# A nanobody against a GNAT family acetyltransferase

The target is an acetyltransferase of the GNAT family from Bacillaceae. The site combines a strand near its N-terminus, a neighbouring helix and loop, and a helical stretch near its C-terminus. Every structure and binding effect described here is computed, and none has been measured.

Target sequence: MYSYIALVSMKVVGVIGGAMKDGSTEIYVLYVDSLYRYLGIGSKLLAALTEQQVAEGAKEQWVSVQEGNQLGIPFYEARGFIYKQKNMTETETSERQVSLRYYRKNLIGVQYRAMLRRNGLN

Starting nanobody: DVQLQASGGGSVQAGGSLRLSCVASQNISLFLSMGWYRQVPGSQRERVALIGGIVTLLAGSVEGRFTISRDNAKNSIYLQMNNLKPEDSAVYYCRAIGRGFYWGQGTQVTVSS

Structure prediction before any mutation:
Amino acid sequence: MYSYIALVSMKVVGVIGGAMKDGSTEIYVLYVDSLYRYLGIGSKLLAALTEQQVAEGAKEQWVSVQEGNQLGIPFYEARGFIYKQKNMTETETSERQVSLRYYRKNLIGVQYRAMLRRNGLN
Amino acid sequence: DVQLQASGGGSVQAGGSLRLSCVASQNISLFLSMGWYRQVPGSQRERVALIGGIVTLLAGSVEGRFTISRDNAKNSIYLQMNNLKPEDSAVYYCRAIGRGFYWGQGTQVTVSS
């Protein structure tokens, strides 16, 4: 399991975490402080996690995004993630939780295109 | 051609501290980013820390213990490693990204329990 944090002036402003098994990975969390979104931090965190997972043999990445997440869905779609399926769960209070499953493949190609656009931390 | 020279490795007991240095042969303000990777024999290199612009990245396993910093006047970056654990034992490599990708020679860090 790998995680990365992003800092500006010693302040933690973002985090990503994920795990992998048998060439497939799950991104459990990606958070960026709203005051720091203009710095490309989400992309930097995703690239760092992806690079490490590819080095460990990852072939695809998966993420679950809550339905109606107006920031997260466009972020993942812009980075080549594709909607796959909807999952529904119920809480102890019988409230339904709806998550959307997204994935992407060809992780080496994704790293290559990221390199061609711009390298490193913007 | 860019050369990176890493130093500051050594042996320390768990809980101890070390400071790694990486000196570049050119003005480091010209790089997009610099950072530290580490490798244990038989494993892939792991990204530990990056610094570029005002943003730094740290591996979660070293959060609160390691700090990356930059000194443009000395053409150097540093990795301050505190509260070291046996699992931090590895060869540490400096890396720079600019017109190309550049690696330094490794410096060994050994943490005994």
């Amino acid at each position: 399991m790998y995680s990365y944090i992003a800092l500006v002036s010693m302040k933690v402003v973002g985090v990503i975490g994920g795990a992998m098994k048998d060439g497939s990975t799950e991104i459990y969390v990606l958070y960026v402080d709203s005051l720091y979104r203009y710095l490309g931090i989400g992309s930097k965190l995703l690239a760092a996690l992806t690079e490490q997972q590819v080095a460990e043999g990852a072939k695809e990445q998966w993420v679950s995004v809550q339905e109606g997440n107006q920031l997260g869905i466009p972020f993942y779609e812009a980075r080549g993630f594709i909607y796959k399926q909807k999952n529904m769960t119920e809480t102890e209070t019988s409230e339904r939780q709806v998550s959307l499953r997204y994935y992407r493949k060809n992780l080496i190609g994704v790293q290559y295109r990221a390199m061609l656009r711009r390298n490193g931390l913007n | 051609d860019v050369q990176l020279q890493a130093s500051g490795g050594g042996s320390v007991q768990a809980g101890g501290s070390l400071r790694l240095s990486c000196v570049a042969s050119q003005n480091i303000s010209l790089f997009l980013s610099m950072g530290w990777y580490r490798q244990v024999p038989g494993s892939q290199r792991e990204r530990v820390a990056l610094i570029g612009g005002i943003v730094t990245l740290l591996a979660g396993s070293v959060e609160g213990r390691f700090t990356i910093s930059r000194d443009n006047a000395k053409n150097s970056i540093y990795l301050q490693m505190n509260n070291l654990k046996p699992e931090d034992s590895a060869v540490y490599y400096c890396r720079a990204i600019g017109r190309g990708f550049y690696w330094g020679q490794g410096t060994q860090v050994t943490v005994s329990s």

Residues are numbered sequentially along each chain, without an antibody numbering scheme. Substitutions are always in the binder, and each variant is built on and compared with the best design so far.

In the starting model, the binder's CDR2 runs beside target residues Ser3 to Leu7, sharing backbone hydrogen bonds with that strand. The binder's framework meets the helix around target Glu51, and CDR3 reaches target Met115.

## CDR2 and its surroundings

What does p.Ile51Leu+p.Ile54Leu+p.Val55Trp+p.Ile97Asn do? It is predicted to weaken binding greatly, and no reliable pose emerges. Originally, Ile54 rests against target Val8 and Leu39, and Val55 against target Leu39 and Ile41, while Ile51 and Ile97 make little or no contact. Tryptophan may be too bulky for position 55, but its effect cannot be separated from the rest.

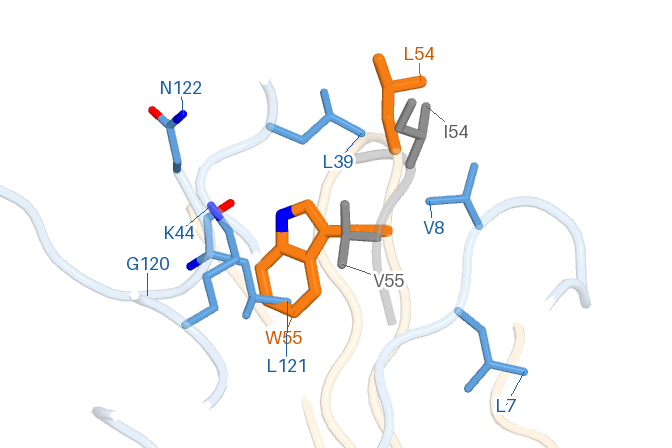
The p.Val55Trp and p.Ile54Leu substitutions, laid onto the earlier pose near target Val8, Leu39 and Lys44, with old side chains gray, new ones orange and target residues blue. Throughout, dashed lines are the polar contacts of just the one model drawn; some don't hold up in repeat predictions, and the text doesn't count them.

How does p.Leu50Pro+p.Gly52Asn+p.Ala59Leu+p.Arg95Thr fare? Predicted binding is much weaker, with no dependable placement of the binder. Ala59 had touched target Tyr4, and Arg95 had formed a salt bridge with target Glu51. Neither Leu50 nor Gly52 has a steady contact, although proline at 50 could distort the nanobody's own strand.

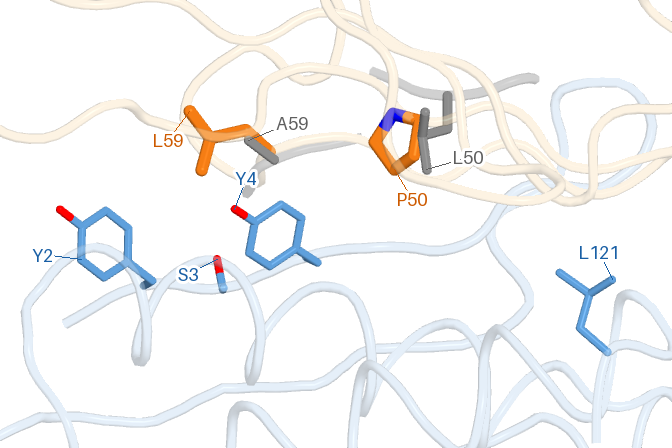
The p.Ala59Leu and p.Leu50Pro substitutions, with target Tyr2, Ser3, Tyr4 and Leu121.

What follows from p.Gly53Asn+p.Ile54Leu? Predicted binding is about the same, but the pose shifts. Leu54 trades target Val8 and Leu39 for Ala47, Ala48 and Glu51, and both new residues make backbone hydrogen bonds with target Glu51. Val55 loses target Leu39 and Ile41, and Leu57 loses target Lys44, so gains and losses may cancel. The starting design stays.

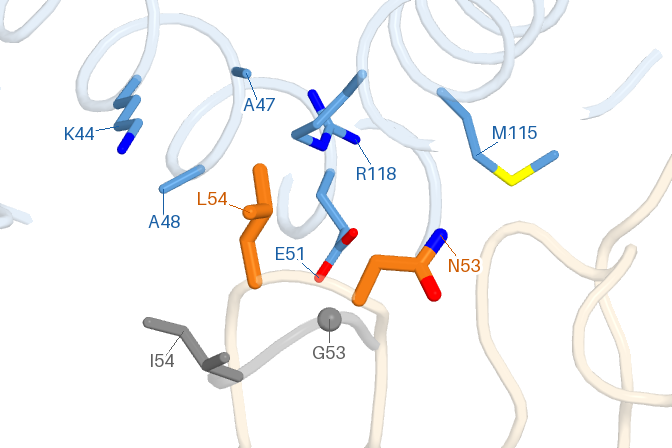
The p.Ile54Leu and p.Gly53Asn substitutions near target Ala47, Ala48 and Glu51, with the old binder laid onto the new pose.

## Loops facing the target's helices

What happens with p.Leu32Lys in CDR1? The variant is predicted to bind far more tightly and becomes the best design so far. Leucine only grazes target Asn119, whereas lysine lies along target Arg118 and hydrogen-bonds to its backbone. A long side chain with a polar tip seems to suit this helix end, where backbone carbonyls are often exposed.

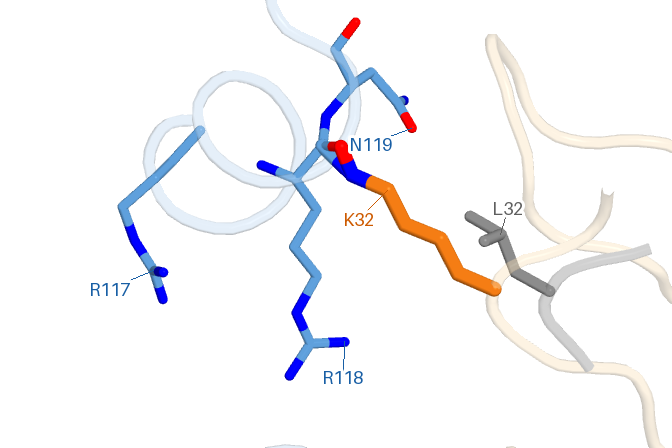
The p.Leu32Lys substitution beside target Arg117, Arg118 and Asn119.

And with p.Gly52Asp+p.Phe101Ile? This pair is predicted to stabilize the complex and is carried forward. Glycine offered no steady contact, while Asp52 lies against target Lys44 and forms a salt bridge with it. Ile101 meets target Met115 as phenylalanine did. The new charge pair is the likelier explanation, although the substitutions arrive together.

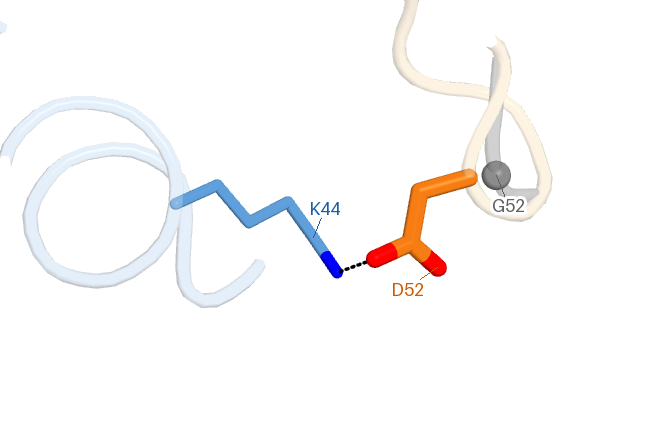
The p.Gly52Asp substitution with target Lys44.

Does p.Ile54Pro+p.Ile101Phe make a difference? Predicted binding hardly changes, and the pair is not kept. Proline maintains the contact with target Leu39, and phenylalanine the one with target Met115. Each nonpolar side chain takes over the role of another.

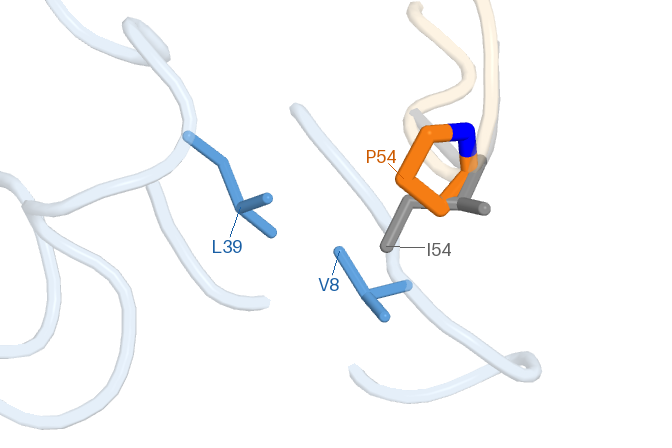
The p.Ile54Pro substitution near target Val8 and Leu39.

## The paired strands and their flanks

How does the complex respond to p.Asp52Tyr+p.Thr56Trp+p.Leu57Tyr+p.Leu58Trp? These substitutions are predicted to destabilize it severely, leaving no trustworthy pose. Thr56 and Leu58 had paired with the backbone of target Leu7 and Ile5, and Leu57 had nestled among target Ala6, Lys44 and Leu45. The large rings plausibly crowd this pairing, and tyrosine lacks the charge for the salt bridge to target Lys44.

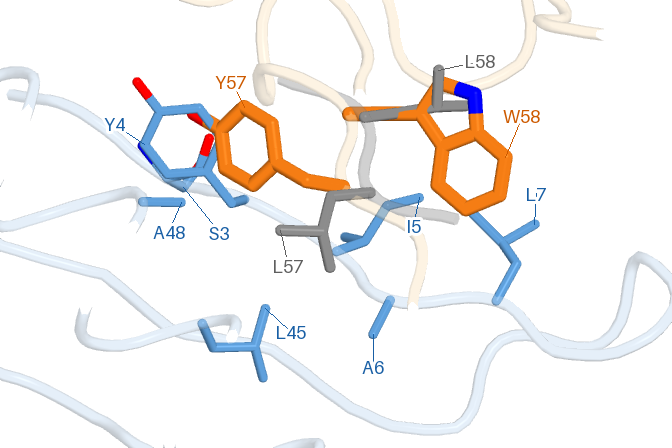
The p.Leu57Tyr and p.Leu58Trp substitutions, laid onto the earlier pose near target Ile5, Ala6, Leu7 and Leu45.

What about p.Asp52Val+p.Leu57Ile+p.Gly98Ala+p.Arg99Lys? Predicted binding stays roughly level, so nothing is adopted. Val52 touches target Lys44 without a salt bridge, Ile57 exchanges target Lys44 for Tyr4, and Ala98 loses glycine's backbone hydrogen bond to target Asn119. Position 99 remains out of contact. New contacts from Ser33 to target Gly120 and from Leu50 to target Leu121 may compensate.

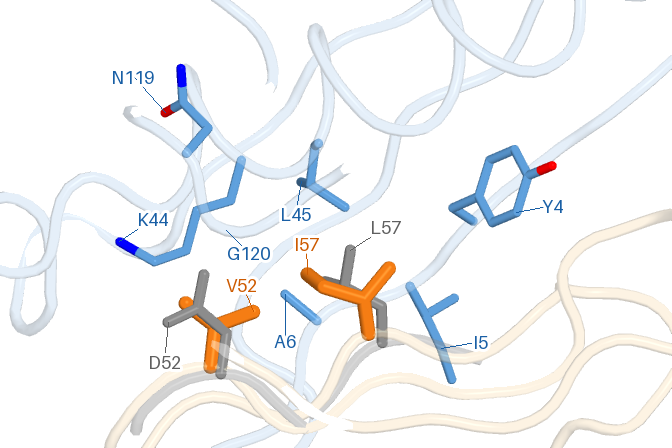
The p.Leu57Ile and p.Asp52Val substitutions with target Tyr4, Ala6, Lys44 and Leu45.

What does p.Ile101Phe do alone? It leaves predicted binding essentially unchanged, and Ile101 stays. Both side chains rest against target Met115. This points to Asp52 as the source of the earlier gain from p.Gly52Asp+p.Phe101Ile.

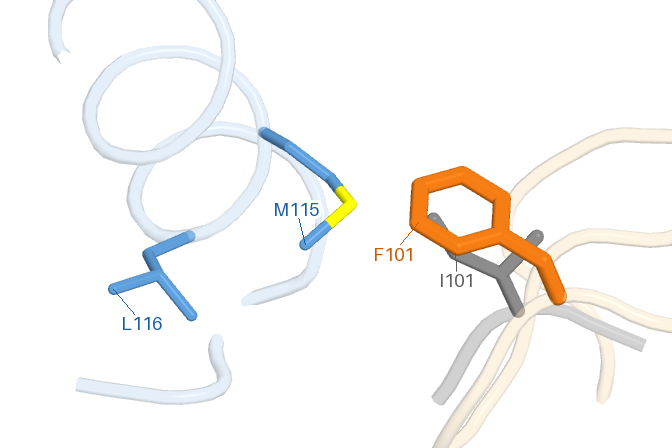
The p.Ile101Phe substitution beside target Met115 and Leu116.

What is the effect of p.Val55Phe? The variant is predicted to bind more weakly. Phenylalanine keeps valine's contacts with target Ile41 and Lys44 and adds target Val8 and Leu39, yet Ala59 loses target Tyr4. The ring may nudge the CDR2 strand out of its preferred position, so extra contact need not mean a better fit.

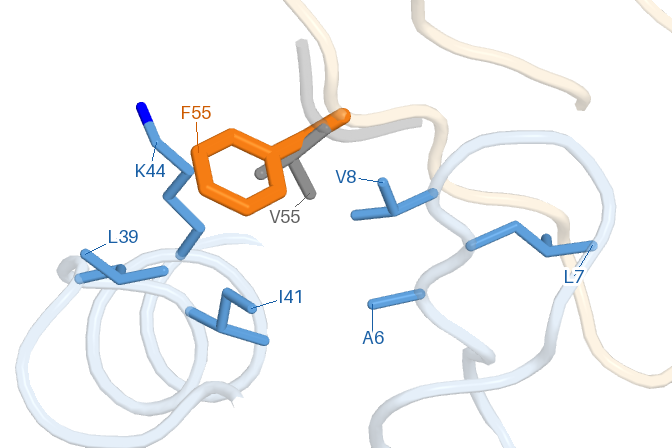
The p.Val55Phe substitution among target Val8, Leu39, Ile41 and Lys44.

## Contacts across the CDR loops

Where does p.Phe31Trp+p.Lys32Asp+p.Val55Glu+p.Gly98Asn lead? It is predicted to diminish binding sharply, and the model cannot settle on a pose. Phe31 had no steady partner, while Lys32 and Gly98 both met target Asn119. Aspartate reverses the charge at 32, though lysine there had been close to the like-charged target Lys44. Glutamate puts a charge where valine touched the nonpolar target Ile41. Either change could be costly.

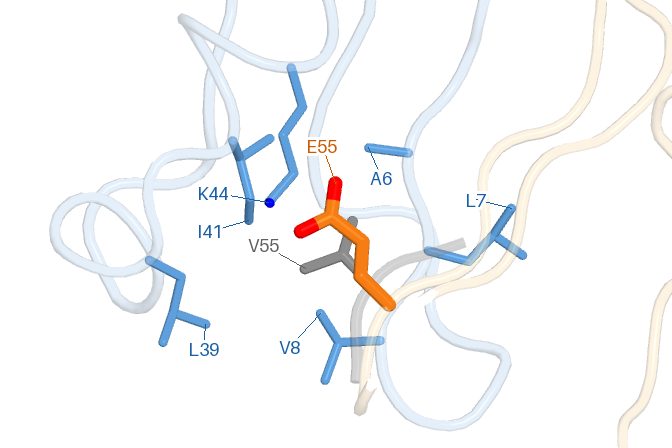
The p.Val55Glu substitution, laid onto the earlier pose near target Leu39, Ile41 and Lys44.

What happens with p.Gly98Asn by itself? Predicted binding is much the same, and the substitution is left out. The backbone hydrogen bond to target Asn119 disappears, so it seems dispensable. Asn98 alone is therefore unlikely to explain the previous variant's loss.

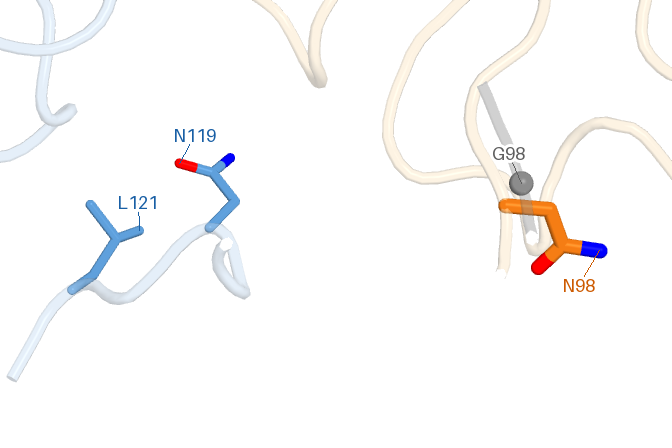
The p.Gly98Asn substitution near target Asn119 and Leu121.

How does p.Phe31Asp+p.Ile54Leu+p.Leu57Val+p.Gly100Ala compare? There is little change in predicted binding, and the best design so far stands. Positions 31 and 100 have no steady contact before or after. Leu54 leaves target Leu39 and only brushes target Leu7 and Val8, while Val57 swaps target Ala6, Lys44 and Leu45 for Tyr4. The contacts do not explain why this costs so little.

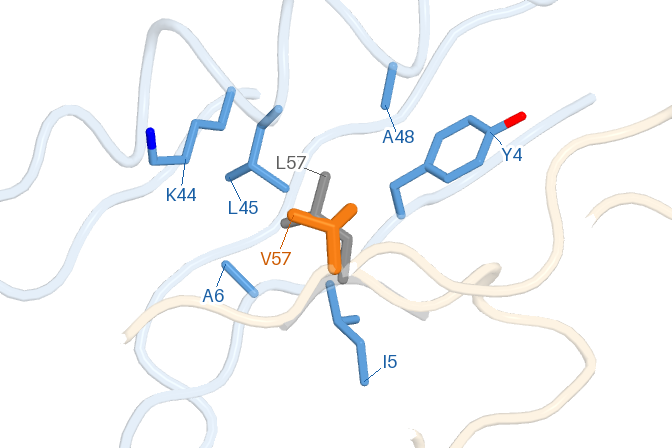
The p.Leu57Val substitution with target Tyr4, Ala6, Lys44 and Leu45.

What results from p.Lys32Leu+p.Asp52Gly+p.Ile54Leu+p.Leu57Ile? Predicted binding is far weaker. Leu32 still touches target Asn119, but Gly52 loses all steady contact with target Lys44. Leu54 slips off target Leu39, and Ile57 trades target Lys44 for Tyr4. Since Leu54 and Ile57 each appear in neutral variants, undoing the earlier gains at 32 and 52 is the likely cause.

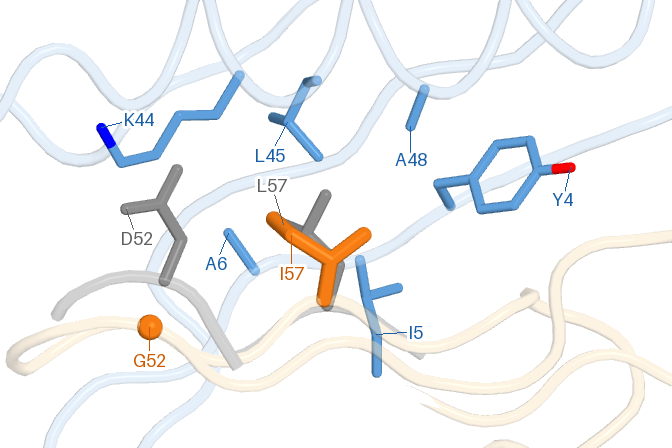
The p.Leu57Ile and p.Asp52Gly substitutions with target Tyr4, Lys44 and Leu45.

## Side chains along the CDR2 strand

What does p.Ile54Pro+p.Thr56Ile+p.Leu57Ile+p.Arg95Asn bring? It is predicted to strengthen binding and becomes the best design so far. Pro54 keeps target Leu39. Ile56 retains the backbone pairing with target Leu7 and now also leans against that residue, while Ile57 adds target Tyr4 to Ala6, Lys44 and Leu45. Asn95 gives up the salt bridge to target Glu51.

The framework adjusts too: Glu46 meets target Gln52, Arg45 loses its backbone hydrogen bond there, and Arg47 leaves target Ala48 while gaining a backbone hydrogen bond to target Tyr4. Isoleucine favors strands and may improve the nonpolar fit, but no single substitution can be credited.

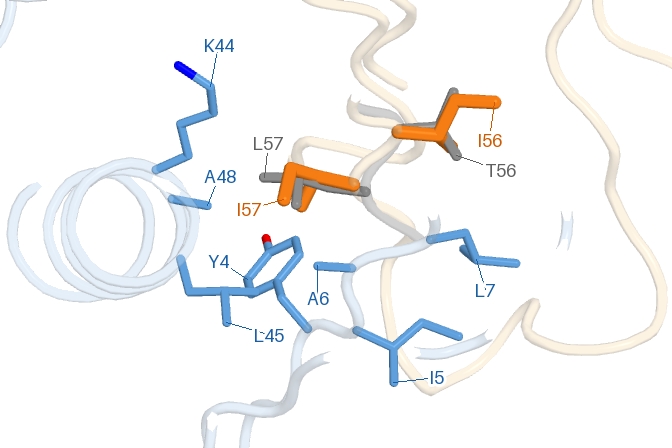
The p.Leu57Ile and p.Thr56Ile substitutions with target Tyr4, Ala6, Leu7 and Leu45.

How does p.Lys32Tyr+p.Ile57Ala+p.Leu58Ile+p.Ile101Trp turn out? The variant is predicted to bind much more weakly. Ala57 only skims target Ile5 and Ala6, abandoning the space between strand and helix. Ile58 keeps its backbone pairing but loses side-chain contact with target Ile5 and Leu7. Trp101 still meets target Met115, and target Arg118 gains hydrogen bonds from Tyr32 and a salt bridge from Asp52. The lost nonpolar contact probably outweighs these polar additions.

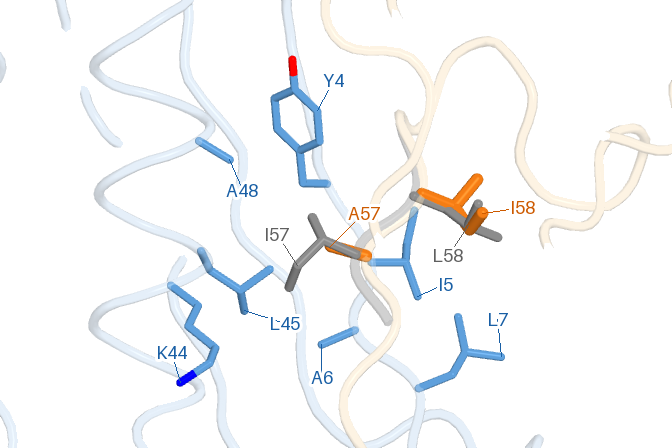
The p.Ile57Ala and p.Leu58Ile substitutions with target Ile5, Ala6, Leu7 and Leu45.

What comes of p.Val55His+p.Leu58Pro? The pair is predicted to destabilize the complex greatly, and no credible pose is found. Proline lacks the backbone NH used in strand pairing, so it may break the link that Leu58 makes with target Ile5. Histidine also brings a polar ring to where valine met target Leu39, Ile41 and Lys44. Either or both may be responsible.

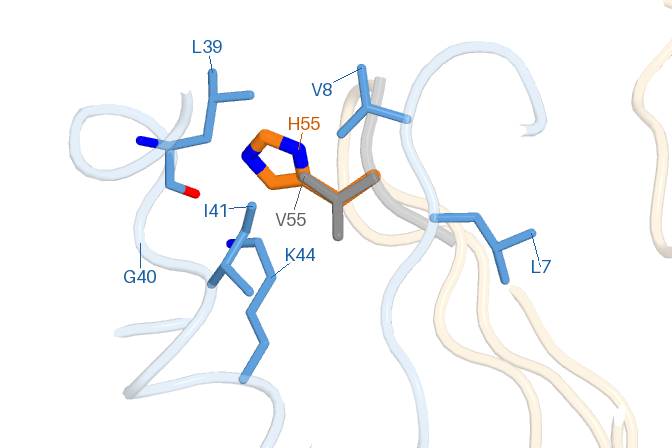
The p.Val55His substitution, laid onto the earlier pose near target Leu39, Ile41 and Lys44.

What does p.Ala59Leu do on its own? Predicted binding is virtually unchanged, and Ala59 is retained. Leucine keeps target Tyr4 and reaches target Tyr2, which Glu46 now touches and hydrogen-bonds with. This end of the strand seems to have room for a larger side chain without rewarding it.

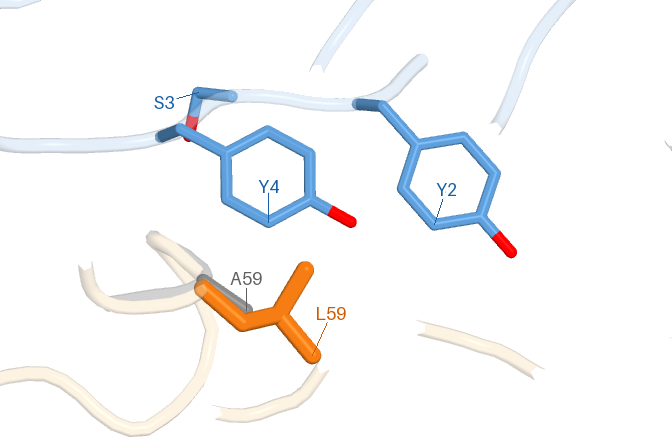
The p.Ala59Leu substitution beside target Tyr2, Ser3 and Tyr4.

What is the outcome of p.Asp52Glu+p.Ile56Met+p.Leu58Met+p.Ile97His? Predicted binding is similar, and the variant is not adopted. Glu52 preserves the salt bridge to target Lys44. Both methionines keep the backbone pairing, although Met56 loses side-chain contact with target Leu7 and Met58 with target Ile5. His97 drops faint contacts with target Arg118 and Asn119, and Arg47 loses its backbone hydrogen bond to target Tyr4. The preserved pairing and charge may be enough.

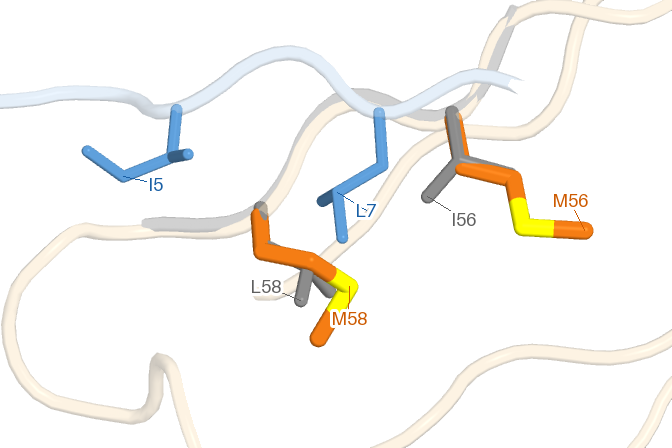
The p.Leu58Met and p.Ile56Met substitutions with target Ile5 and Leu7.

## The whole interface

The best design overall carries p.Leu32Lys+p.Gly52Asp+p.Ile54Pro+p.Thr56Ile+p.Leu57Ile+p.Arg95Asn+p.Phe101Ile. It is predicted to bind far more tightly than the starting nanobody, and its interface is modelled with confidence.

Final nanobody: DVQLQASGGGSVQAGGSLRLSCVASQNISLFKSMGWYRQVPGSQRERVALIDGPVIILAGSVEGRFTISRDNAKNSIYLQMNNLKPEDSAVYYCNAIGRGIYWGQGTQVTVSS

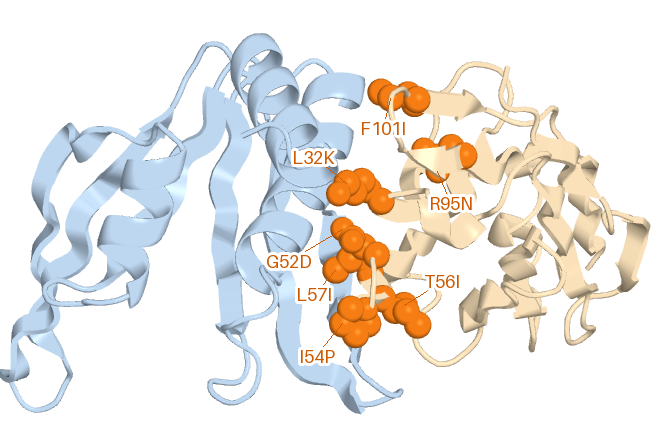
The whole final complex, with the target pale blue, the binder pale orange and side chains that differ from the start as orange spheres.

The predictions favor a CDR2 that pairs with the target's strand, with binder positions 56, 58 and 60 bonded to the backbone of target Leu7, Ile5 and Ser3. Medium-sized nonpolar side chains suit 56 to 58, with position 57 reaching between target Tyr4 and Leu45, and compact valine suits 55 beside target Ile41. Around this core, they favor lysine at 32 against target Arg118 and an acidic residue at 52 facing target Lys44, although one combination tolerates valine there. Framework Tyr37 and Arg47 engage target Glu51 in the final model, and either isoleucine or phenylalanine at 101 covers target Met115.

The predictions disfavor phenylalanine at 55. On the less certain evidence of combined substitutions, they also argue against other rings or an acid at 55, large aromatics across 56 to 58, alanine at 57 and proline at 50 or 58.